# Side-chain requirements of a minibinder for a bacterial NAD(P)H-dependent oxidoreductase

The site on this bacterial NAD(P)H-dependent oxidoreductase posed a problem of polar recognition. It consisted largely of loops and was rich in acidic residues and histidines, with few hydrophobic side chains. Such a surface interacts well with water, and a binder must compensate for the water it displaces.

Target sequence: MGKTRILAVNGSMREACHTIELARIAMAAAEEAGAEVQLLDLREVGLPMYEAHLDYEDQPAVQRVVETARWADGFLVGSPEYHGSMSGALKNWFDHLYHELAGKLFGFFAATGGSQGVSAVEHMRASAHYCHGWVLPYLAAAREADFDHHDHLTNAKVIDRLRRLGRDVAVYAPLLRRQFLADVDVAGSFAQWHRGKV

Starting minibinder, 85 residues: MDKREREYEEILAEYEAIMAVYVGQIRTLRAGVRRAEAAGDTKLAAIVEAKFDAVVAEFNGVAEVYLAVWDAMNDHRRRNGRPPK

Here is the predicted structure of the unmutated complex.
């Protein structure tokens, strides 16, 4: 089996964003665990707002989002916490996908003001679960005070947790992916709902 | 929710408000360091950076108390057969 493929997604649209710093730490750990890692930075994608009645077949930004999600065996997905939830940009990323996420593993992280990030991550978990994705049973979150005046993360406990998140996605994603693909033709498996779409 | 749990939640809300003030100060001071650095004013940058560090330390002290109260609330919930928050 080739290298496990992990897509990191930056859900922040801010130019000087803390979420990308968290993503880089988790990505580095996934690479150290043997994964091939790509970054989808929504700041650079130009993803149009999802509208269910529109056909996005000729939209390069949507094609890139769909193709990178299809490529991945697992995801490292981060967002700022806005109003107790994920960013609108990250929700829009989810809205363009469905079958491409099924049976795949997510590790979630958040950049918050002062909160522990639980509410934002629970909303992200709900989106992944609706698309039949698996989610690691923990999160990483960094608060405003965890970054120095140059926007580098300095909290050692948060850094350790992000590295654990990246490692665990890389290690567990191929196990879940293998079983899901084996089950696409098995009566009684939820993977069958995605038959011919994966 | 019983009376003790309501008291914990009131304390947590009070500490959340205090931490929000510190978050605002941290953001302001970070921007101040960045502006002073962009202007080449290394003396001002050092002054603002020192204040930034002090406010971060104050936030962390409040956050430690917040987590201790949060843990106490969850211990109370567990003893009453309720899941942690």
């Amino acid at each position: 089996m080739g290298k496990t493929r992990i897509l990191a997604v930056n859900g922040s649209m801010r130019e000087a964003c803390h979420t990308i710093e968290l993503a880089r730490i988790a990505m580095a750990a996934a690479e150290e665990a043997g994964a091939e890692v790509q970054l989808l930075d929504l700041r650079e994608v130009g993803l149009p707002m999802y509208e269910a009645h529109l056909d996005y077949e000729d939209q390069p930004a949507v094609q890139r989002v769909v193709e990178t999600a299809r490529w991945a065996d697992g995801f490292l997905v981060g967002s700022p916490e806005y109003h107790g939830s994920m960013s609108g940009a990250l929700k829009n990323w989810f809205d363009h996908l469905y079958h491409e996420l099924a049976g795949k593993l997510f590790g979630f992280f958040a950049a918050t003001g002062g909160s522990q990030g639980v509410s934002a991550v629970e909303h992200m978990r709900a989106s992944a679960h609706y698309c039949h994705g698996w989610v690691l049973p923990y999160l990483a979150a960094a608060r405003e005070a965890d970054f120095d005046h140059h926007d580098h993360l300095t909290n050692a406990k948060v850094i350790d947790r992000l590295r654990r998140l990246g490692r665990d996605v890389a290690v567990y994603a191929p196990l879940l992916r293998r079983q899901f693909l084996a089950d696409v033709d098995v009566a009684g498996s939820f993977a069958q709902w995605h038959r011919g779409k994966v | 929710m019983d009376k003790r749990e309501r008291e914990y939640e009131e304390i947590l809300a009070e500490y959340e408000a205090i931490m929000a003030v510190y978050v605002g100060q941290i953001r302001t001071l970070r921007a101040g360091v960045r502006r002073a650095e962009a202007a080449g004013d290394t003396k001002l940058a050092a002054i603002v950076e020192a204040k930034f560090d002090a406010v971060v330390a104050e936030f962390n002290g409040v956050a430690e108390v917040y987590l201790a109260v949060w843990d106490a609330m969850n211990d109370h919930r567990r003893r009453n057969g309720r899941p942690p928050k």

Each variant was built from the current lead, initially the starting design, and compared with it. All structures and effects on binding were computed rather than measured.

## Contacts with target His149 and Ala145

Glu49Thr, in binder helix 2, left computed binding essentially unchanged. Glutamate had packed against target His149 and hydrogen-bonded to it, whereas threonine kept only the packing. The hydrogen bond therefore appeared to contribute little, and the mutation was not retained.

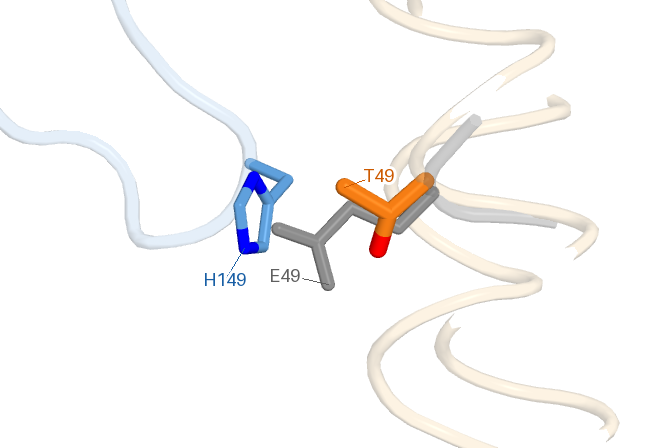
Glu49Thr beside target His149, with the old side chain in gray, the new one in orange and the target in blue. The close-ups each come from a single predicted structure, whose polar contacts are dashed; only those that persist from model to model count as bonds in the text.

Ile26Ala, in binder helix 1, was predicted to bind far more weakly. Isoleucine had rested on target Ala145, and with alanine the complex could not be modelled reliably. A methyl group was probably too small to maintain this nonpolar contact.

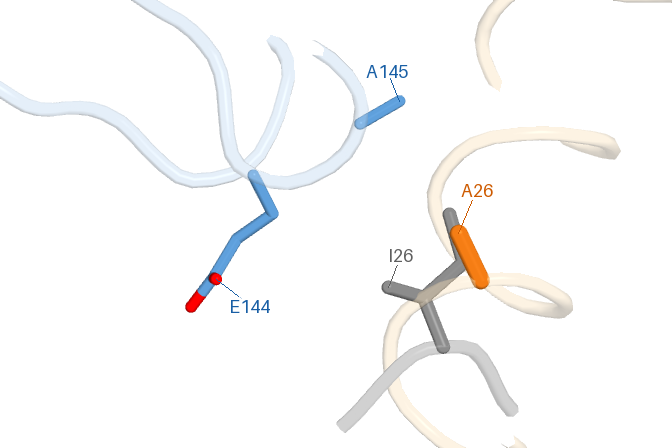
Ile26Ala with target Glu144 and Ala145.

For Ile26Thr, the predicted effect was strongly negative, again without a dependable binding geometry. Threonine is β-branched like isoleucine but shorter and polar, so branching alone seemed insufficient opposite target Ala145. The current lead kept Ile26.

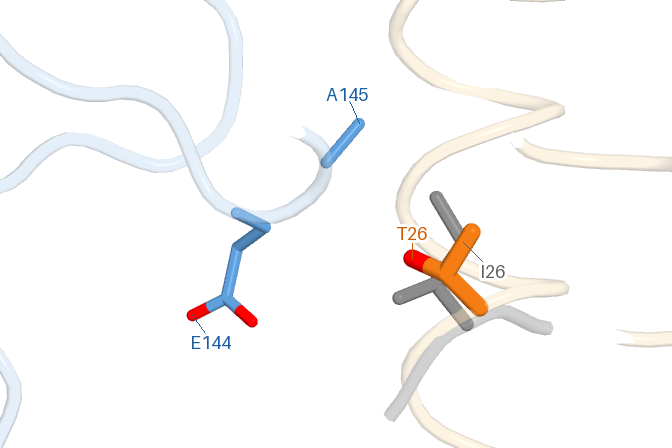
Ile26Thr with target Glu144 and Ala145.

## Helix 2 near target Arg143, and the binder's tail

With Ala63Gly, computed binding went down. Alanine had only grazed target Arg143, and glycine made no persistent contact. Because so little contact was lost, the cost may have come from glycine's tendency to destabilize helices. Ala63 was kept.

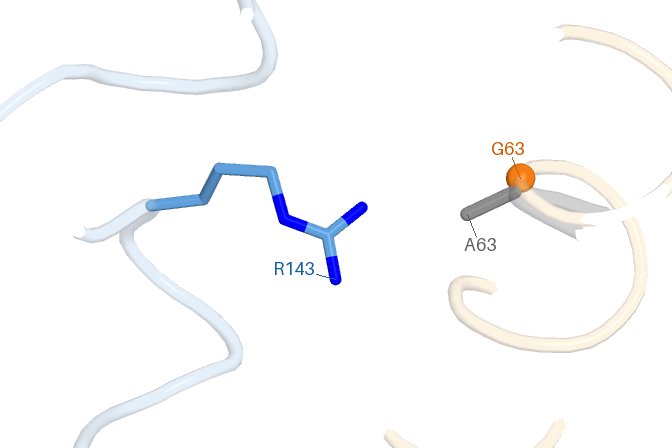
Ala63Gly near target Arg143.

Leu67Tyr had a neutral predicted effect. Leucine had made marginal contact with target Gln116, while tyrosine packed against it and hydrogen-bonded to target Arg143. The contacts did not explain why these additions brought no benefit, and the current lead was unchanged.

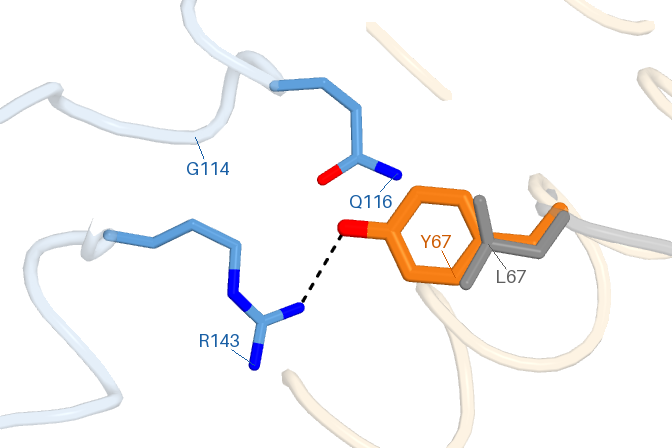
Leu67Tyr with target Gly114, Gln116 and Arg143.

The Asn60Tyr variant was predicted to bind more tightly. Asparagine had scarcely reached target Arg143 and Ala145. Tyrosine lay against Ala145 and formed hydrogen bonds with its backbone and with target Asp146, although binder Glu49 lost its hydrogen bond to target His149. The ring probably helped by covering nonpolar surface while carrying a hydroxyl within reach of polar partners. This variant became the current lead.

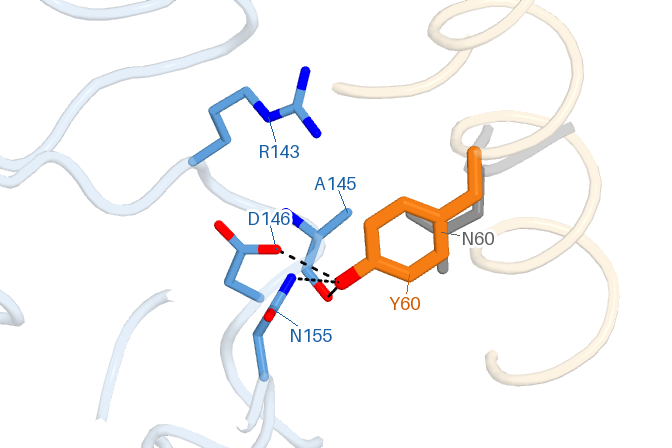
Asn60Tyr with target Arg143, Ala145, Asp146 and Asn155.

Tyr60Lys sent computed binding sharply down. Lysine only brushed target Ala145 and reproduced none of the tyrosine's hydrogen bonds, nor did it pair with target Asp146 despite its positive charge. The bond from binder Glu49 to target His149 returned without making up the loss. Length alone thus seemed no substitute for the rigid phenol, and Tyr60 stayed.

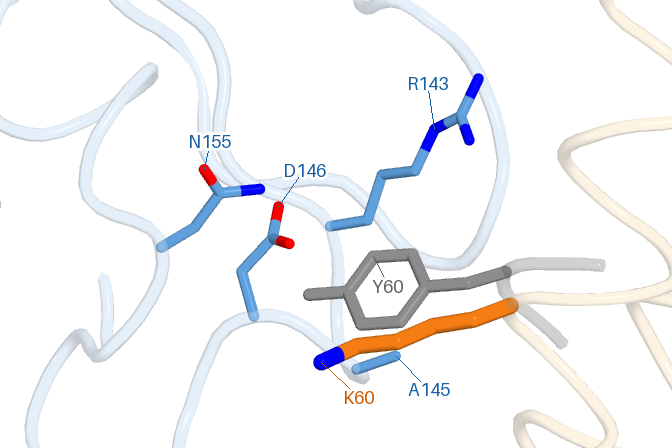
Tyr60Lys with target Arg143, Ala145, Asp146 and Asn155.

Pro83Arg, in the loop near the binder's C-terminus, made no appreciable difference to computed binding. Neither residue maintained contact with the target, consistent with a position outside the interface. The mutation was not carried forward.

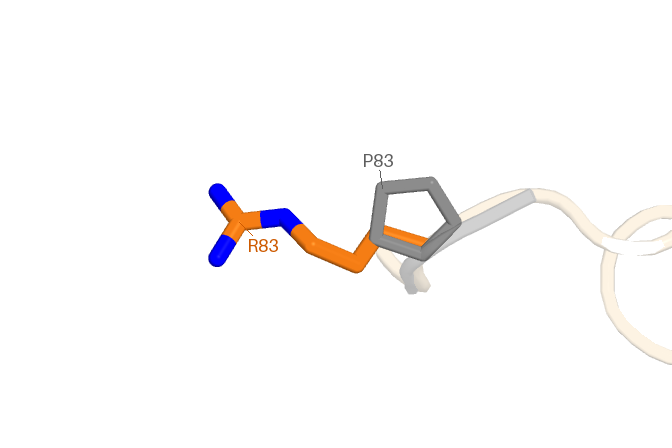
Pro83Arg, with no target residue close enough to be drawn.

## Helix 1 along target Glu144 and the adjacent loops

The double mutant Arg30His and Val33Ser was predicted to bind much more weakly. Arg30 had formed salt bridges with target Glu144 and Asp151 and hydrogen bonds to the backbone of target Glu144, Phe147 and Asp148. Both Arg30 and Val33 had also packed against target His149. The variant could not be placed on the target with confidence and was dropped, and this comparison could not apportion the loss between its mutations.

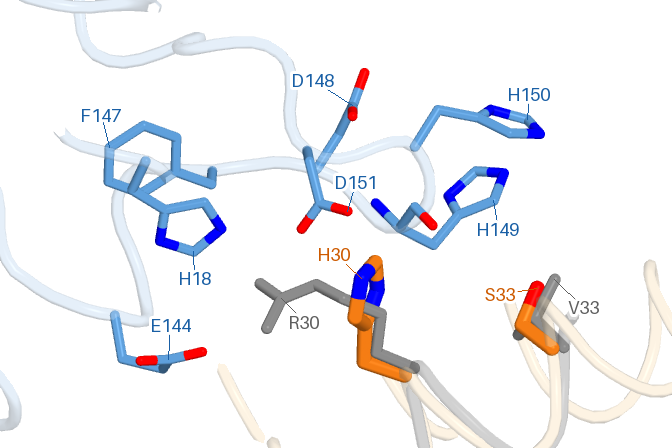
Arg30His and Val33Ser laid onto the earlier design's pose, with target Glu144, Phe147, Asp148, His149 and Asp151 among the residues drawn.

Arg30Met alone had a strongly negative predicted effect and likewise gave no reliable complex. Removing the arginine was therefore damaging even with Val33 intact. Methionine offers a long side chain without charge or hydrogen-bond donors, and histidine is short and mostly neutral. Presumably neither could replace a guanidinium group that engaged the target's carboxylates and backbone together. Arg30 was retained.

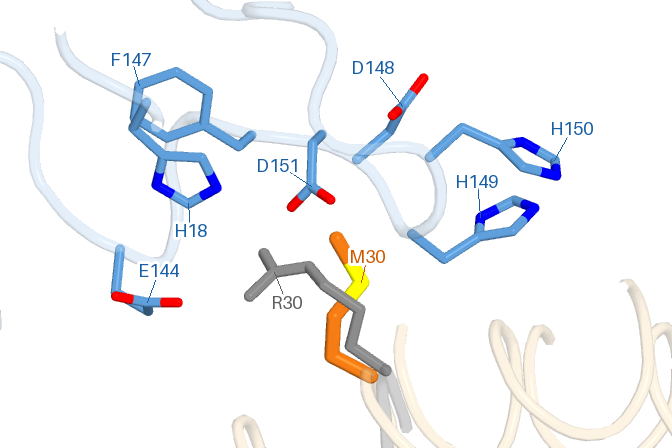
Arg30Met laid onto the earlier design's pose, with target residues including Glu144, Phe147, Asp148, His149 and Asp151.

Computed binding went down with Val23Ile. Both side chains packed against target Gly113 and Glu144, so the contacts offered no clear explanation. The extra carbon may have crowded a close approach to the target backbone. The current lead kept valine.

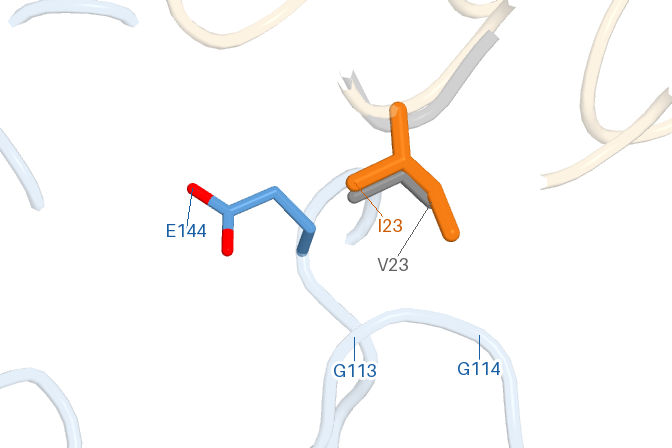
Val23Ile with target Gly113, Gly114 and Glu144.

## Helix 2 facing target Gly114 and Gln116

Phe59Thr was predicted to bind far more weakly. Phenylalanine had spanned target Gly114, Arg143 and Ala145, whereas threonine reached only Ala145. Elsewhere, binder Glu37 lost its hydrogen bond to target His150 and binder Tyr60 lost its packing against Ala145, although binder Met19 gained contact with Gly114. These shifts suggested that the large ring helped seat the whole binder, and Phe59 stayed.

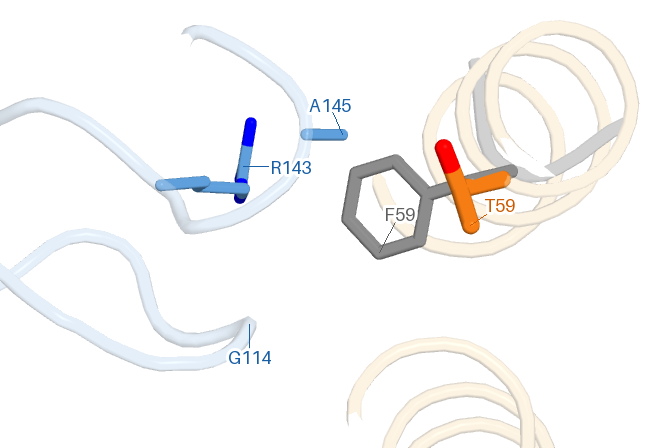
Phe59Thr with target Gly114, Arg143 and Ala145.

The predicted effect of Leu67Asp was positive. In place of leucine's glancing contact, aspartate hydrogen-bonded to target Gln116 and formed a salt bridge with target Arg143. Binder Met19 also came to rest on target Gly114, and binder Trp70 on target Gln116 and Val118. Tyrosine at position 67 had reached Gln116 and Arg143 without benefit in an earlier background, so the charge pairing or the accompanying packing probably made the difference. Asp67 joined Tyr60 in the current lead.

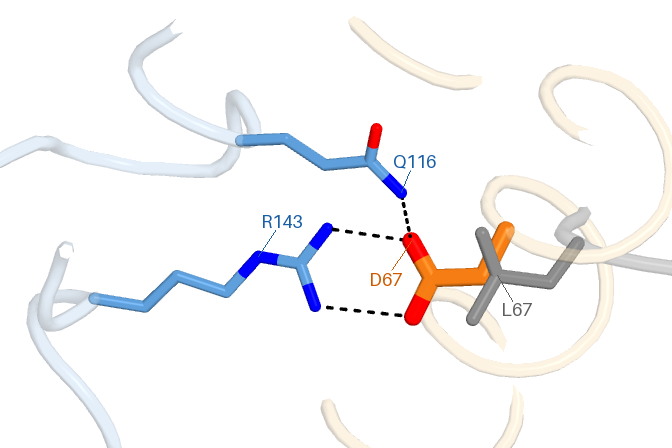
Leu67Asp with target Gln116 and Arg143.

## The target loop from His149 to Asp151

When Arg34Gln in helix 1 was combined with Glu49Leu in helix 2, computed binding went up. Arg34 had formed a salt bridge with target Asp151, while glutamine hydrogen-bonded to that residue and to the backbone of target His149. Leu49 packed against His149, as Glu49 had done. Glutamine may have fitted the loop better, and leucine may have provided the packing without the cost of desolvating a carboxylate. Neither mutation was tested alone, so the gain belonged to the pair, and both entered the current lead.

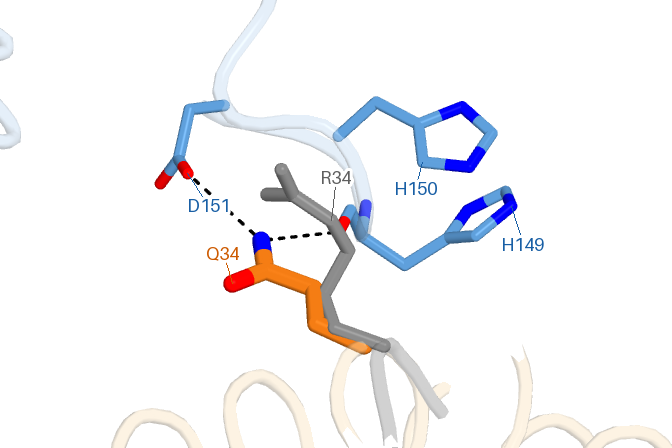
Arg34Gln with target His149, His150 and Asp151.

## Packing and charge around target Arg143

A variant carrying Phe59Met and Asp67Gln was predicted to bind more weakly. Methionine still packed against target Arg143 and Ala145 but lost the ring's contact with target Gly114. Glutamine preserved the hydrogen bond to target Gln116 but, being neutral, gave up the salt bridge with Arg143. Either loss, or both, could have caused the decline, and neither mutation was kept.

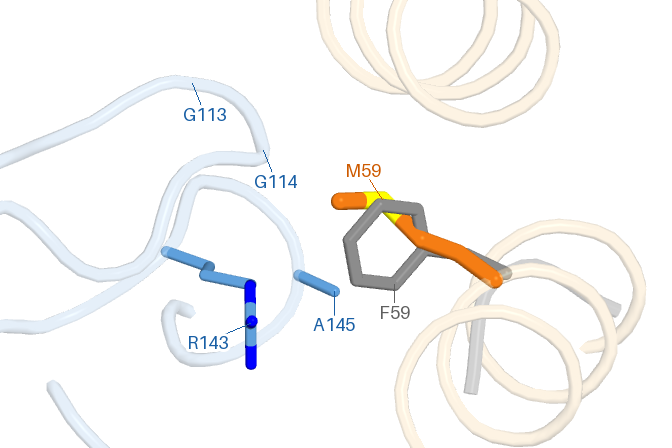
Phe59Met with target Gly113, Gly114, Arg143 and Ala145.

## The complete interface

The best design carried Arg34Gln, Glu49Leu, Asn60Tyr and Leu67Asp. It was predicted to bind far more tightly than the starting design, and its interface was modelled with confidence.

Final sequence: MDKREREYEEILAEYEAIMAVYVGQIRTLRAGVQRAEAAGDTKLAAIVLAKFDAVVAEFYGVAEVYDAVWDAMNDHRRRNGRPPK

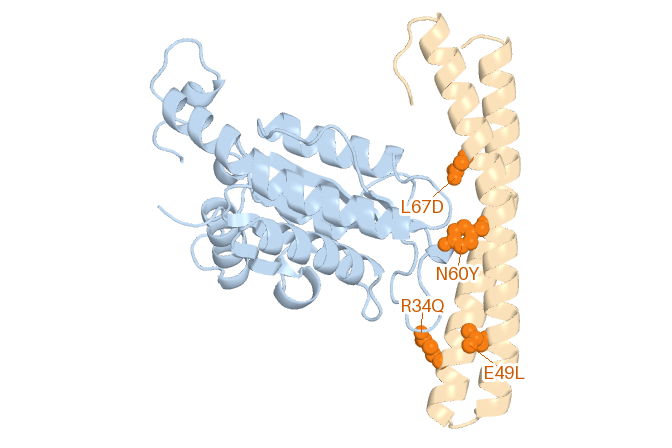
The final complex, with the target in pale blue, the binder in pale orange and the side chains that differ from the start as orange spheres.

On binder helix 1, the predictions favored arginine at position 30, where it engaged target Glu144, Asp151 and the nearby backbone. They also favored closely fitting nonpolar side chains on both helices: Val23 against target Gly113, Ile26 against target Ala145, and Phe59 across target Gly114, Arg143 and Ala145. Around these, the preferred binder residues were a tyrosine at 60 reaching target Ala145 and Asp146, an aspartate at 67 pairing with target Arg143, and Gln34 together with Leu49 beside target His149.

The predictions argued against shrinking binder positions 26 or 59, enlarging 23, replacing Arg30, or placing lysine at 60 or glycine at 63. A mutation in the tail changed little, as did the gain or loss of some hydrogen bonds. Overall, computed binding was best when nonpolar side chains covered the target's glycine and alanine surfaces while polar groups met its exposed backbone and charges.